# Mutants of a minibinder against a MerR family regulator

The target was a MerR family DNA-binding transcriptional regulator from Sphingomonadales, or possibly one domain of it.

Target sequence: MAAPGAKASGALRTIGEVSAETGLPHHVLRYWETRFPALKPLTRAGNRRYYRAEDVLLVRRIDALLNREGYTIRGVQQLLLAESKASGDDPLATLRAIRDALAAALAADGR

Starting binder sequence: SDKARKRALRKEIRETKTAKSELKELMDRAAARLERGRRREEAGETEGPAGRPERRYVAFLAGLYRLAQKTYASGQRALAELKRAVS

Co-folded model of the target and the binder:
Amino acid sequence: MAAPGAKASGALRTIGEVSAETGLPHHVLRYWETRFPALKPLTRAGNRRYYRAEDVLLVRRIDALLNREGYTIRGVQQLLLAESKASGDDPLATLRAIRDALAAALAADGR
Amino acid sequence: SDKARKRALRKEIRETKTAKSELKELMDRAAARLERGRRREEAGETEGPAGRPERRYVAFLAGLYRLAQKTYASGQRALAELKRAVS
Repeated sequence: MAAPGAKASGALRTIGEVSAETGLPHHVLRYWETRFPALKPLTRAGNRRYYRAEDVLLVRRIDALLNREGYTIRGVQQLLLAESKASGDDPLATLRAIRDALAAALAADGR
Repeated sequence: SDKARKRALRKEIRETKTAKSELKELMDRAAARLERGRRREEAGETEGPAGRPERRYVAFLAGLYRLAQKTYASGQRALAELKRAVS
């Protein structure tokens, strides 16, 4: 039987449930919502936030990048933006976007 | 017309080849930079708080490099598809 509080894949989760599942405090989750455009939980009546399954996966990924891989917040933002552009339907546009991102990263070396 | 369609496809093939080549050159530069970072780490030069900016930059560049590798491979497949469409 599923443990109390466990949810089926795809079920919406409150911020409190995400906090319990990830070990991240509420204030960190709220802060990341302001810093990472891709993290857009649903807001329902009463201003309650609901995280979709993909939102929870993204939270776990952001946590790993920041706290285990050594990224800065800006680095995570830039990587997620590049990935968003890489998932488009236009292969030429994707090549150009990643070329530009890599060029910018190399140009920023040392500052 | 069929002539106009093939002309457009050949243009896209040329532009895709150029973008792939430009990306490859940047990937080679990134690989060299990542190798320098690896050597610094092996030499103990990136330990402690003073080494944190280097470690953070290398981690970020490595992630972007891996994305570039996937993009390069996907671009090669797209180029092959364009070439088949023009023939």

All structures and binding effects here came from computation, not measurement.

## Mutant 1: R56Q

From what the model said, R56Q likely diminished binding severely. Arg56, on the binder's second helix, had rested against the target's loop residues Gly70 and Thr72. With the shorter, uncharged glutamine, the binder could not be placed reliably, so there were no new contacts to compare.

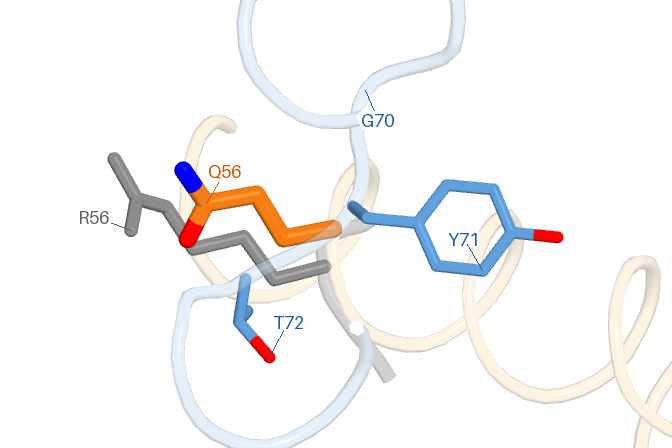
R56Q beside target Gly70, Tyr71 and Thr72, with the old side chain gray, the new one orange and target residues blue. Here and below, any dashes link polar atoms that lie close in one sampled model; some don't hold up in repeat predictions, and the text doesn't count them.

## Mutant 2: A59V

A59V left predicted binding essentially unchanged. Both alanine and valine lay against target Tyr71 and hydrogen-bonded to it through the binder's backbone, an interaction that needs no particular side chain. The neighboring binder residue Phe60 lost its own contact with that tyrosine.

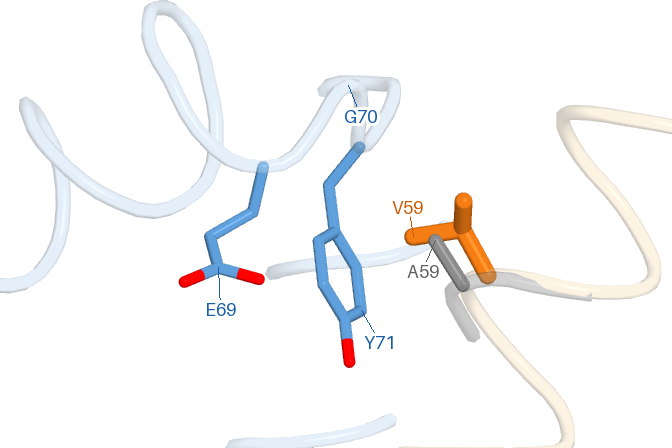
A59V with target Glu69, Gly70 and Tyr71.

## Mutant 3: L23Y

According to the prediction, the L23Y mutant bound far worse than the running best. Leu23, on the binder's first helix, had nestled against target Ile98 and Arg99. Tyrosine kept both and reached target Leu95, but binder Lys20 lost Leu95, and binder Glu15 lost its salt bridge to target Arg96. The larger, more polar side chain may have fitted poorly between the helices.

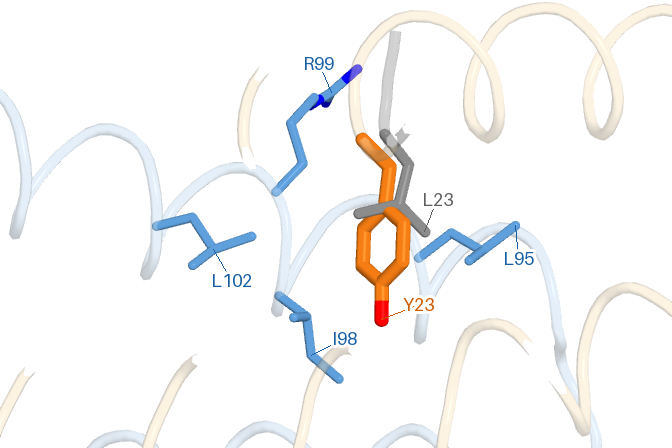
L23Y among target Leu95, Ile98, Arg99 and Leu102.

## Mutant 4: L26V

The computed consequence of L26V was improved binding. On the binder's first helix, Leu26 had touched target Arg99, Leu102, Ala103 and Leu106, whereas valine kept only Leu102 and Ala103. However, binder Met27 now met target Leu102, and binder Ala30 met both Leu102 and Leu106, suggesting that the smaller side chain let its neighbors settle onto this hydrophobic patch.

Binder Glu12 also no longer sat near the like-charged target Asp90, while the binder lost its Glu15 salt bridge to target Arg96 and its Leu64 contact with target Ala101. L26V became the running best.

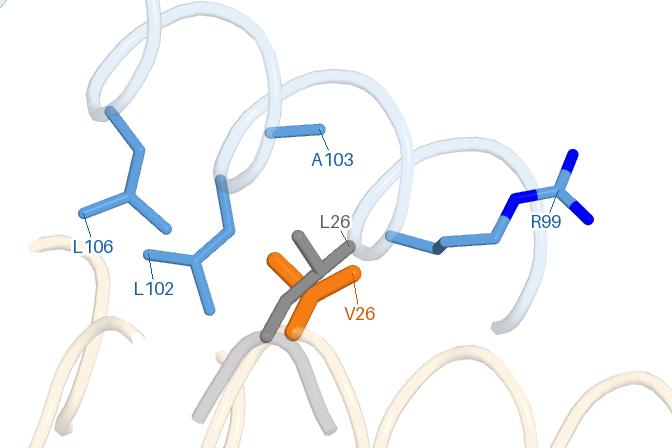
L26V with target Arg99, Leu102, Ala103 and Leu106.

## Mutant 5: Y57F

With Y57F installed, the binder was expected to match the running best. Binder Tyr57 had hydrogen-bonded to the backbone of target Ala105 and leaned on Asp109. Phenylalanine, lacking the hydroxyl, gave up that bond but touched both residues, while binder Phe60 lost Ala105. The hydrogen bond appeared dispensable.

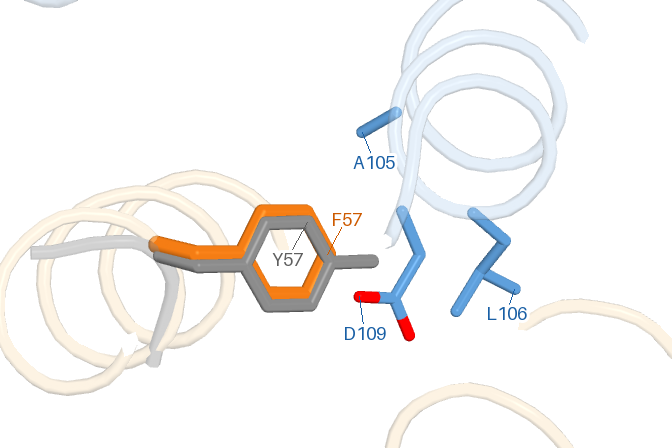
Y57F near target Ala105, Leu106 and Asp109.

## Mutant 6: L67N

When the binder was modified by L67N, its modelled affinity held steady. Leu67, on the binder's second helix, had contacted target Ala82, Glu83 and Ile98, but the polar asparagine found no lasting partner. Binder Ala59 also lost its hydrogen bond to target Tyr71, and binder Phe60 lost target Gln78. The contacts did not explain why these losses cost so little.

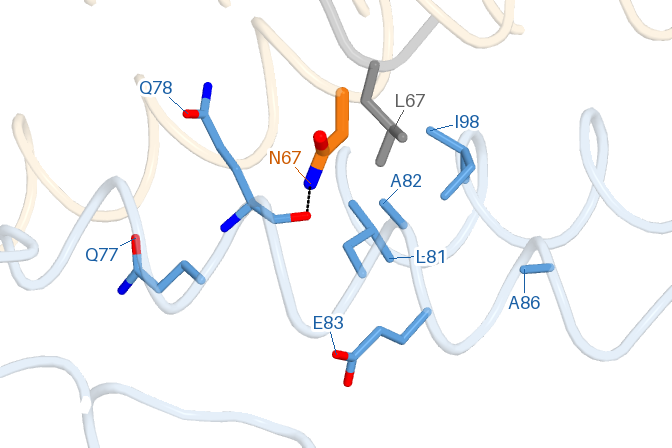
L67N with nearby target residues, including Ala82, Glu83, Ala86 and Ile98.

## Mutant 7: L67K

Going by the model, L67K likely had no real effect on binding. Of leucine's target partners, lysine retained only Ile98, plausibly through its hydrocarbon stem. The binder's Ala59 hydrogen bond disappeared again, while its Pro49 and Leu64 picked up target Asp109 and Ala101, respectively.

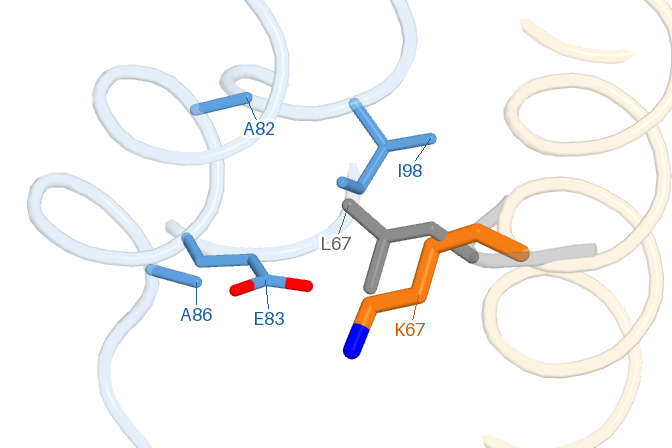
L67K beside target Ala82, Glu83, Ala86 and Ile98.

## Mutant 8: R56Q

R56Q, now added to L26V, weakened predicted binding. In this background, binder Arg56 had touched target Gly70 and Thr72 and hydrogen-bonded to the Gly70 backbone. Glutamine kept only Thr72, and the binder shifted: its Ala8 and Leu9 moved onto the target's Pro91 and Leu92 patch, while its Glu15, Ala19 and Lys20 lost contacts with target Leu92 or Leu95. The arginine may have been steadying the binder against the loop.

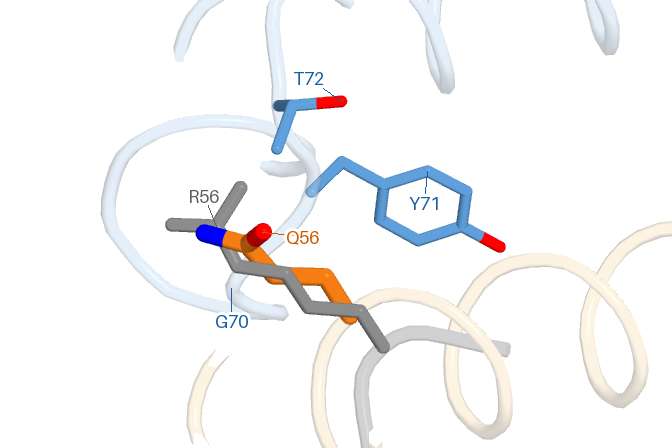
R56Q with target Gly70, Tyr71 and Thr72.

## Mutant 9: L67I

According to the prediction, the L67I mutant bound about as well as the running best. Isoleucine preserved the contacts with target Glu83 and Ile98 and traded Ala82 for Leu79. With hydrophobic, polar and charged replacements all faring alike, binder position 67 looked permissive.

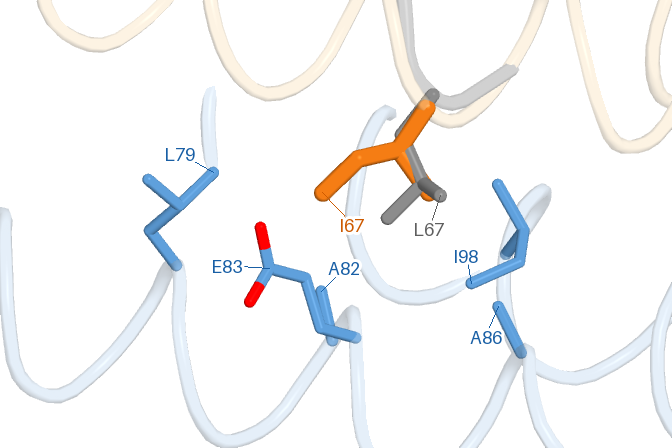
L67I among target Leu79, Ala82, Glu83, Ala86 and Ile98.

## Mutant 10: F60L

For F60L, the predicted result was better binding. Phe60, on the binder's second helix, had sat against target Tyr71, Gly75, Gln78 and Ala105. Leucine kept all but Ala105, which binder Tyr57 now rested against. A smaller, still hydrophobic side chain perhaps fitted this spot more comfortably than the rigid ring. L26V/F60L became the running best.

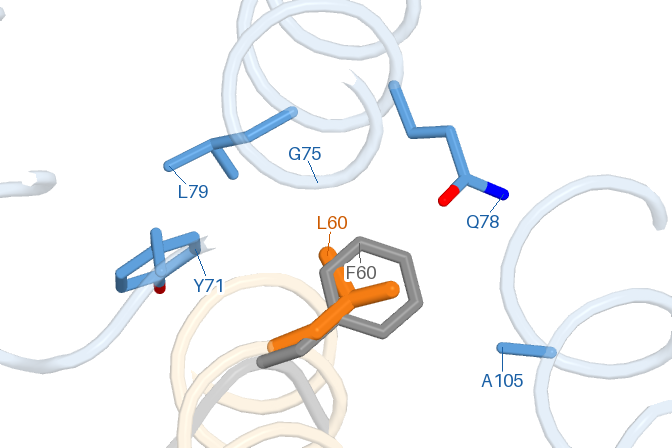
F60L with target Tyr71, Gly75, Gln78, Leu79 and Ala105.

## Mutant 11: L64D

With L64D in place, the design was predicted to be a far inferior binder. Binder Leu64 had made a hydrophobic contact with target Leu79, whereas aspartate hydrogen-bonded to target Tyr71. The binder's Glu22, Arg56 and Tyr57 lost packing against target Arg99, Thr72 and Ala105, respectively.

Target Asp109 gained a salt bridge from binder Arg36 and a contact from binder Pro49, but the cost of putting a charge in nonpolar surroundings probably outweighed those additions.

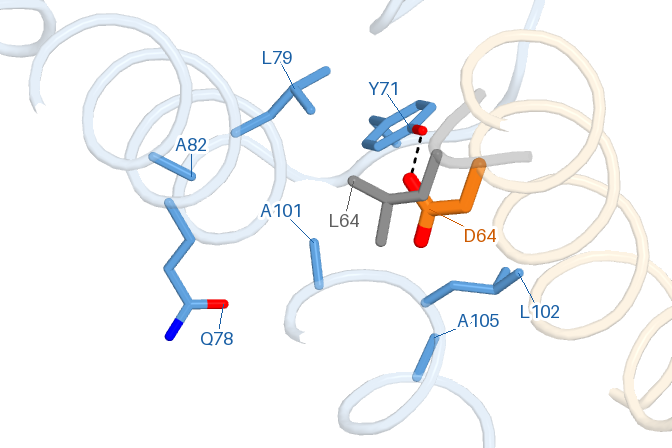
L64D amid target residues including Tyr71, Leu79, Ala101 and Leu102.

## Mutant 12: E22T

After the E22T mutation, computed affinity stayed level. Glu22, on the binder's first helix, had lain along target Arg99 and formed a salt bridge with it. Threonine offered a hydrogen bond instead, and binder Leu23 lost contact with target Ile98. The charge pairing did not seem essential.

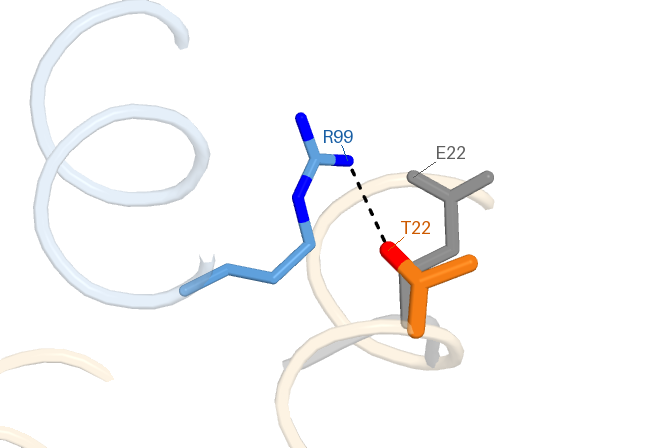
E22T beside target Arg99.

## Mutant 13: E22A

The model suggested that E22A likely made no difference to binding. Alanine only grazed target Arg99, although binder Val26 now reached that residue. Since a methyl group can form neither a salt bridge nor a hydrogen bond, the polar interaction at binder position 22 probably added little overall.

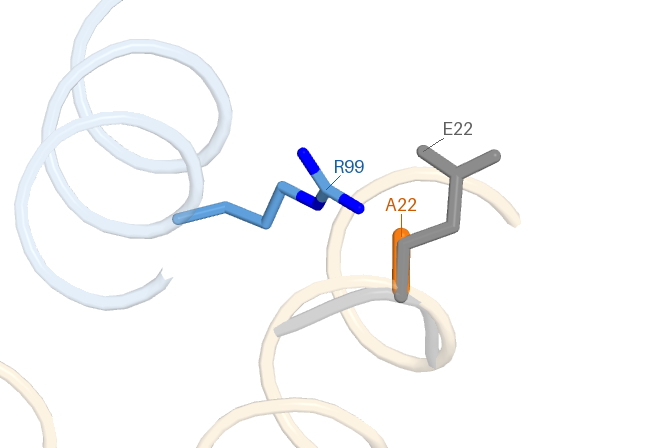
E22A beside target Arg99.

## Mutant 14: E41L

E41L left modelled binding where it was. Neither glutamate nor leucine at this position on the binder's first helix made persistent contact with the target, consistent with the neutral result. Elsewhere, binder Leu67 gained target Ala86 without evident benefit.

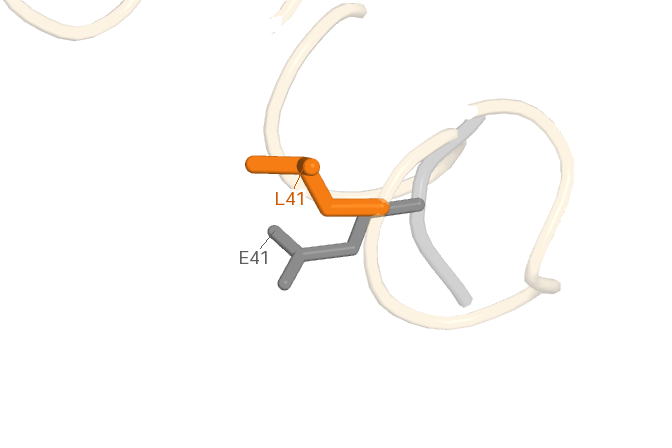
E41L, with no target residue near enough to be drawn.

## Mutant 15: R33K

The R33K mutant was predicted to bind no differently from the running best. Binder Arg33 had both packed against target Asp109 and formed a salt bridge with it. Lysine preserved the bridge and leaned on target Leu106 instead. Either positive side chain seemed to serve, though no mutant tested removing the charge.

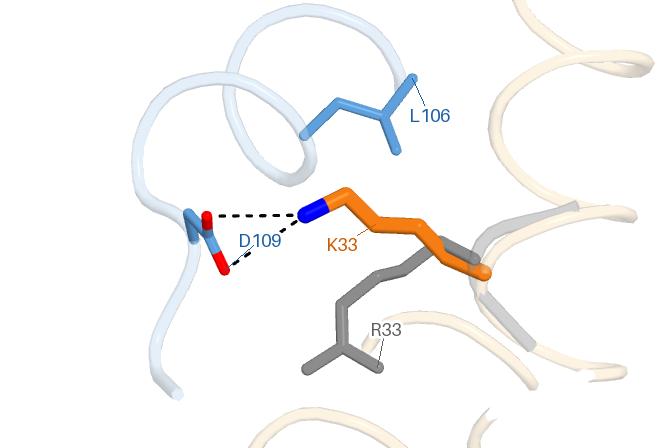
R33K with target Leu106 and Asp109.

## Mutant 16: R56F

In the case of R56F, predicted binding held. In the running best, binder Arg56 touched only target Thr72. Phenylalanine covered both Gly70 and Thr72, and binder Pro49 gained target Asp109. This background apparently did not need a positive charge beside the loop.

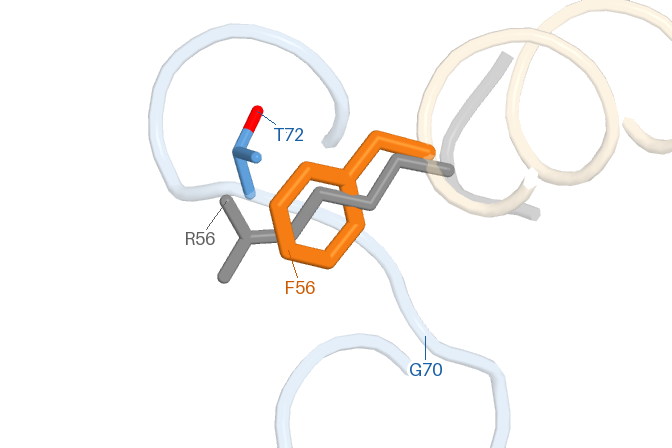
R56F near target Gly70 and Thr72.

## Mutant 17: R56Q

With R56Q installed on L26V/F60L, the design was expected to be a superior binder. Arginine and glutamine both touched only target Thr72, so the contacts did not account for the gain. Binder Arg56 no longer engaged target Gly70 in this background, which may explain why replacing it had stopped being costly. The mutation was kept.

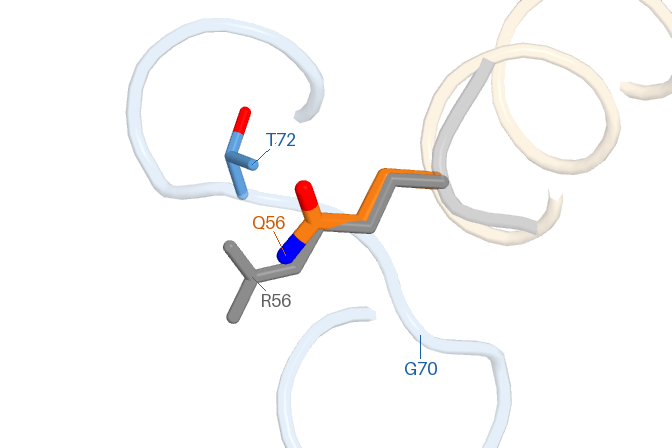
R56Q near target Gly70 and Thr72.

## The overall best and what this target wants

The best design was L26V/R56Q/F60L, which had a confidently modelled interface and was predicted to bind far better than the start.

Final binder sequence: SDKARKRALRKEIRETKTAKSELKEVMDRAAARLERGRRREEAGETEGPAGRPERQYVALLAGLYRLAQKTYASGQRALAELKRAVS

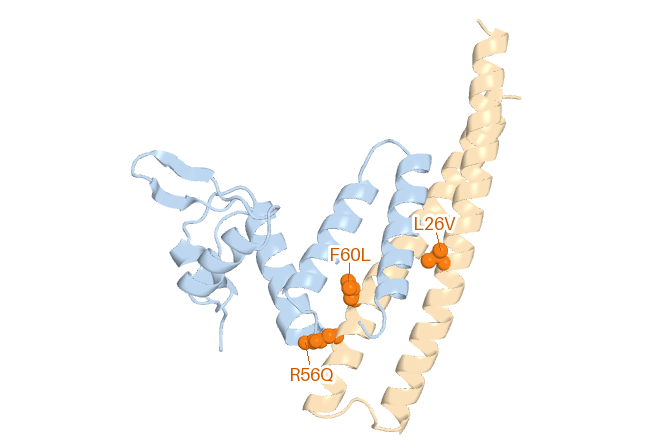
The final complex, with the target pale blue, the binder pale orange and the side chains changed by L26V/R56Q/F60L as orange spheres.

The predictions favored a hydrophobic face built from modestly sized side chains. On the binder's first helix, that meant Leu23 against target Ile98 and Arg99, and a compact Val26 sharing the target's Leu102, Ala103 and Leu106 patch with binder Met27 and Ala30. On the second helix, it meant leucine rather than phenylalanine at position 60, facing target Tyr71, Gly75 and Gln78, and Leu64 against target Leu79.

Around that core, the predictions were more tolerant. Binder position 33 paired with target Asp109 as arginine or lysine, position 57 accepted tyrosine or phenylalanine, and positions 22, 41, 59 and 67 took every replacement tried.

The models argued against a bulky tyrosine at binder position 23 and a charged aspartate at 64. Position 56 depended on its surroundings: arginine was preferred where it engaged target Gly70, and glutamine was favored only once the binder carried both Val26 and Leu60.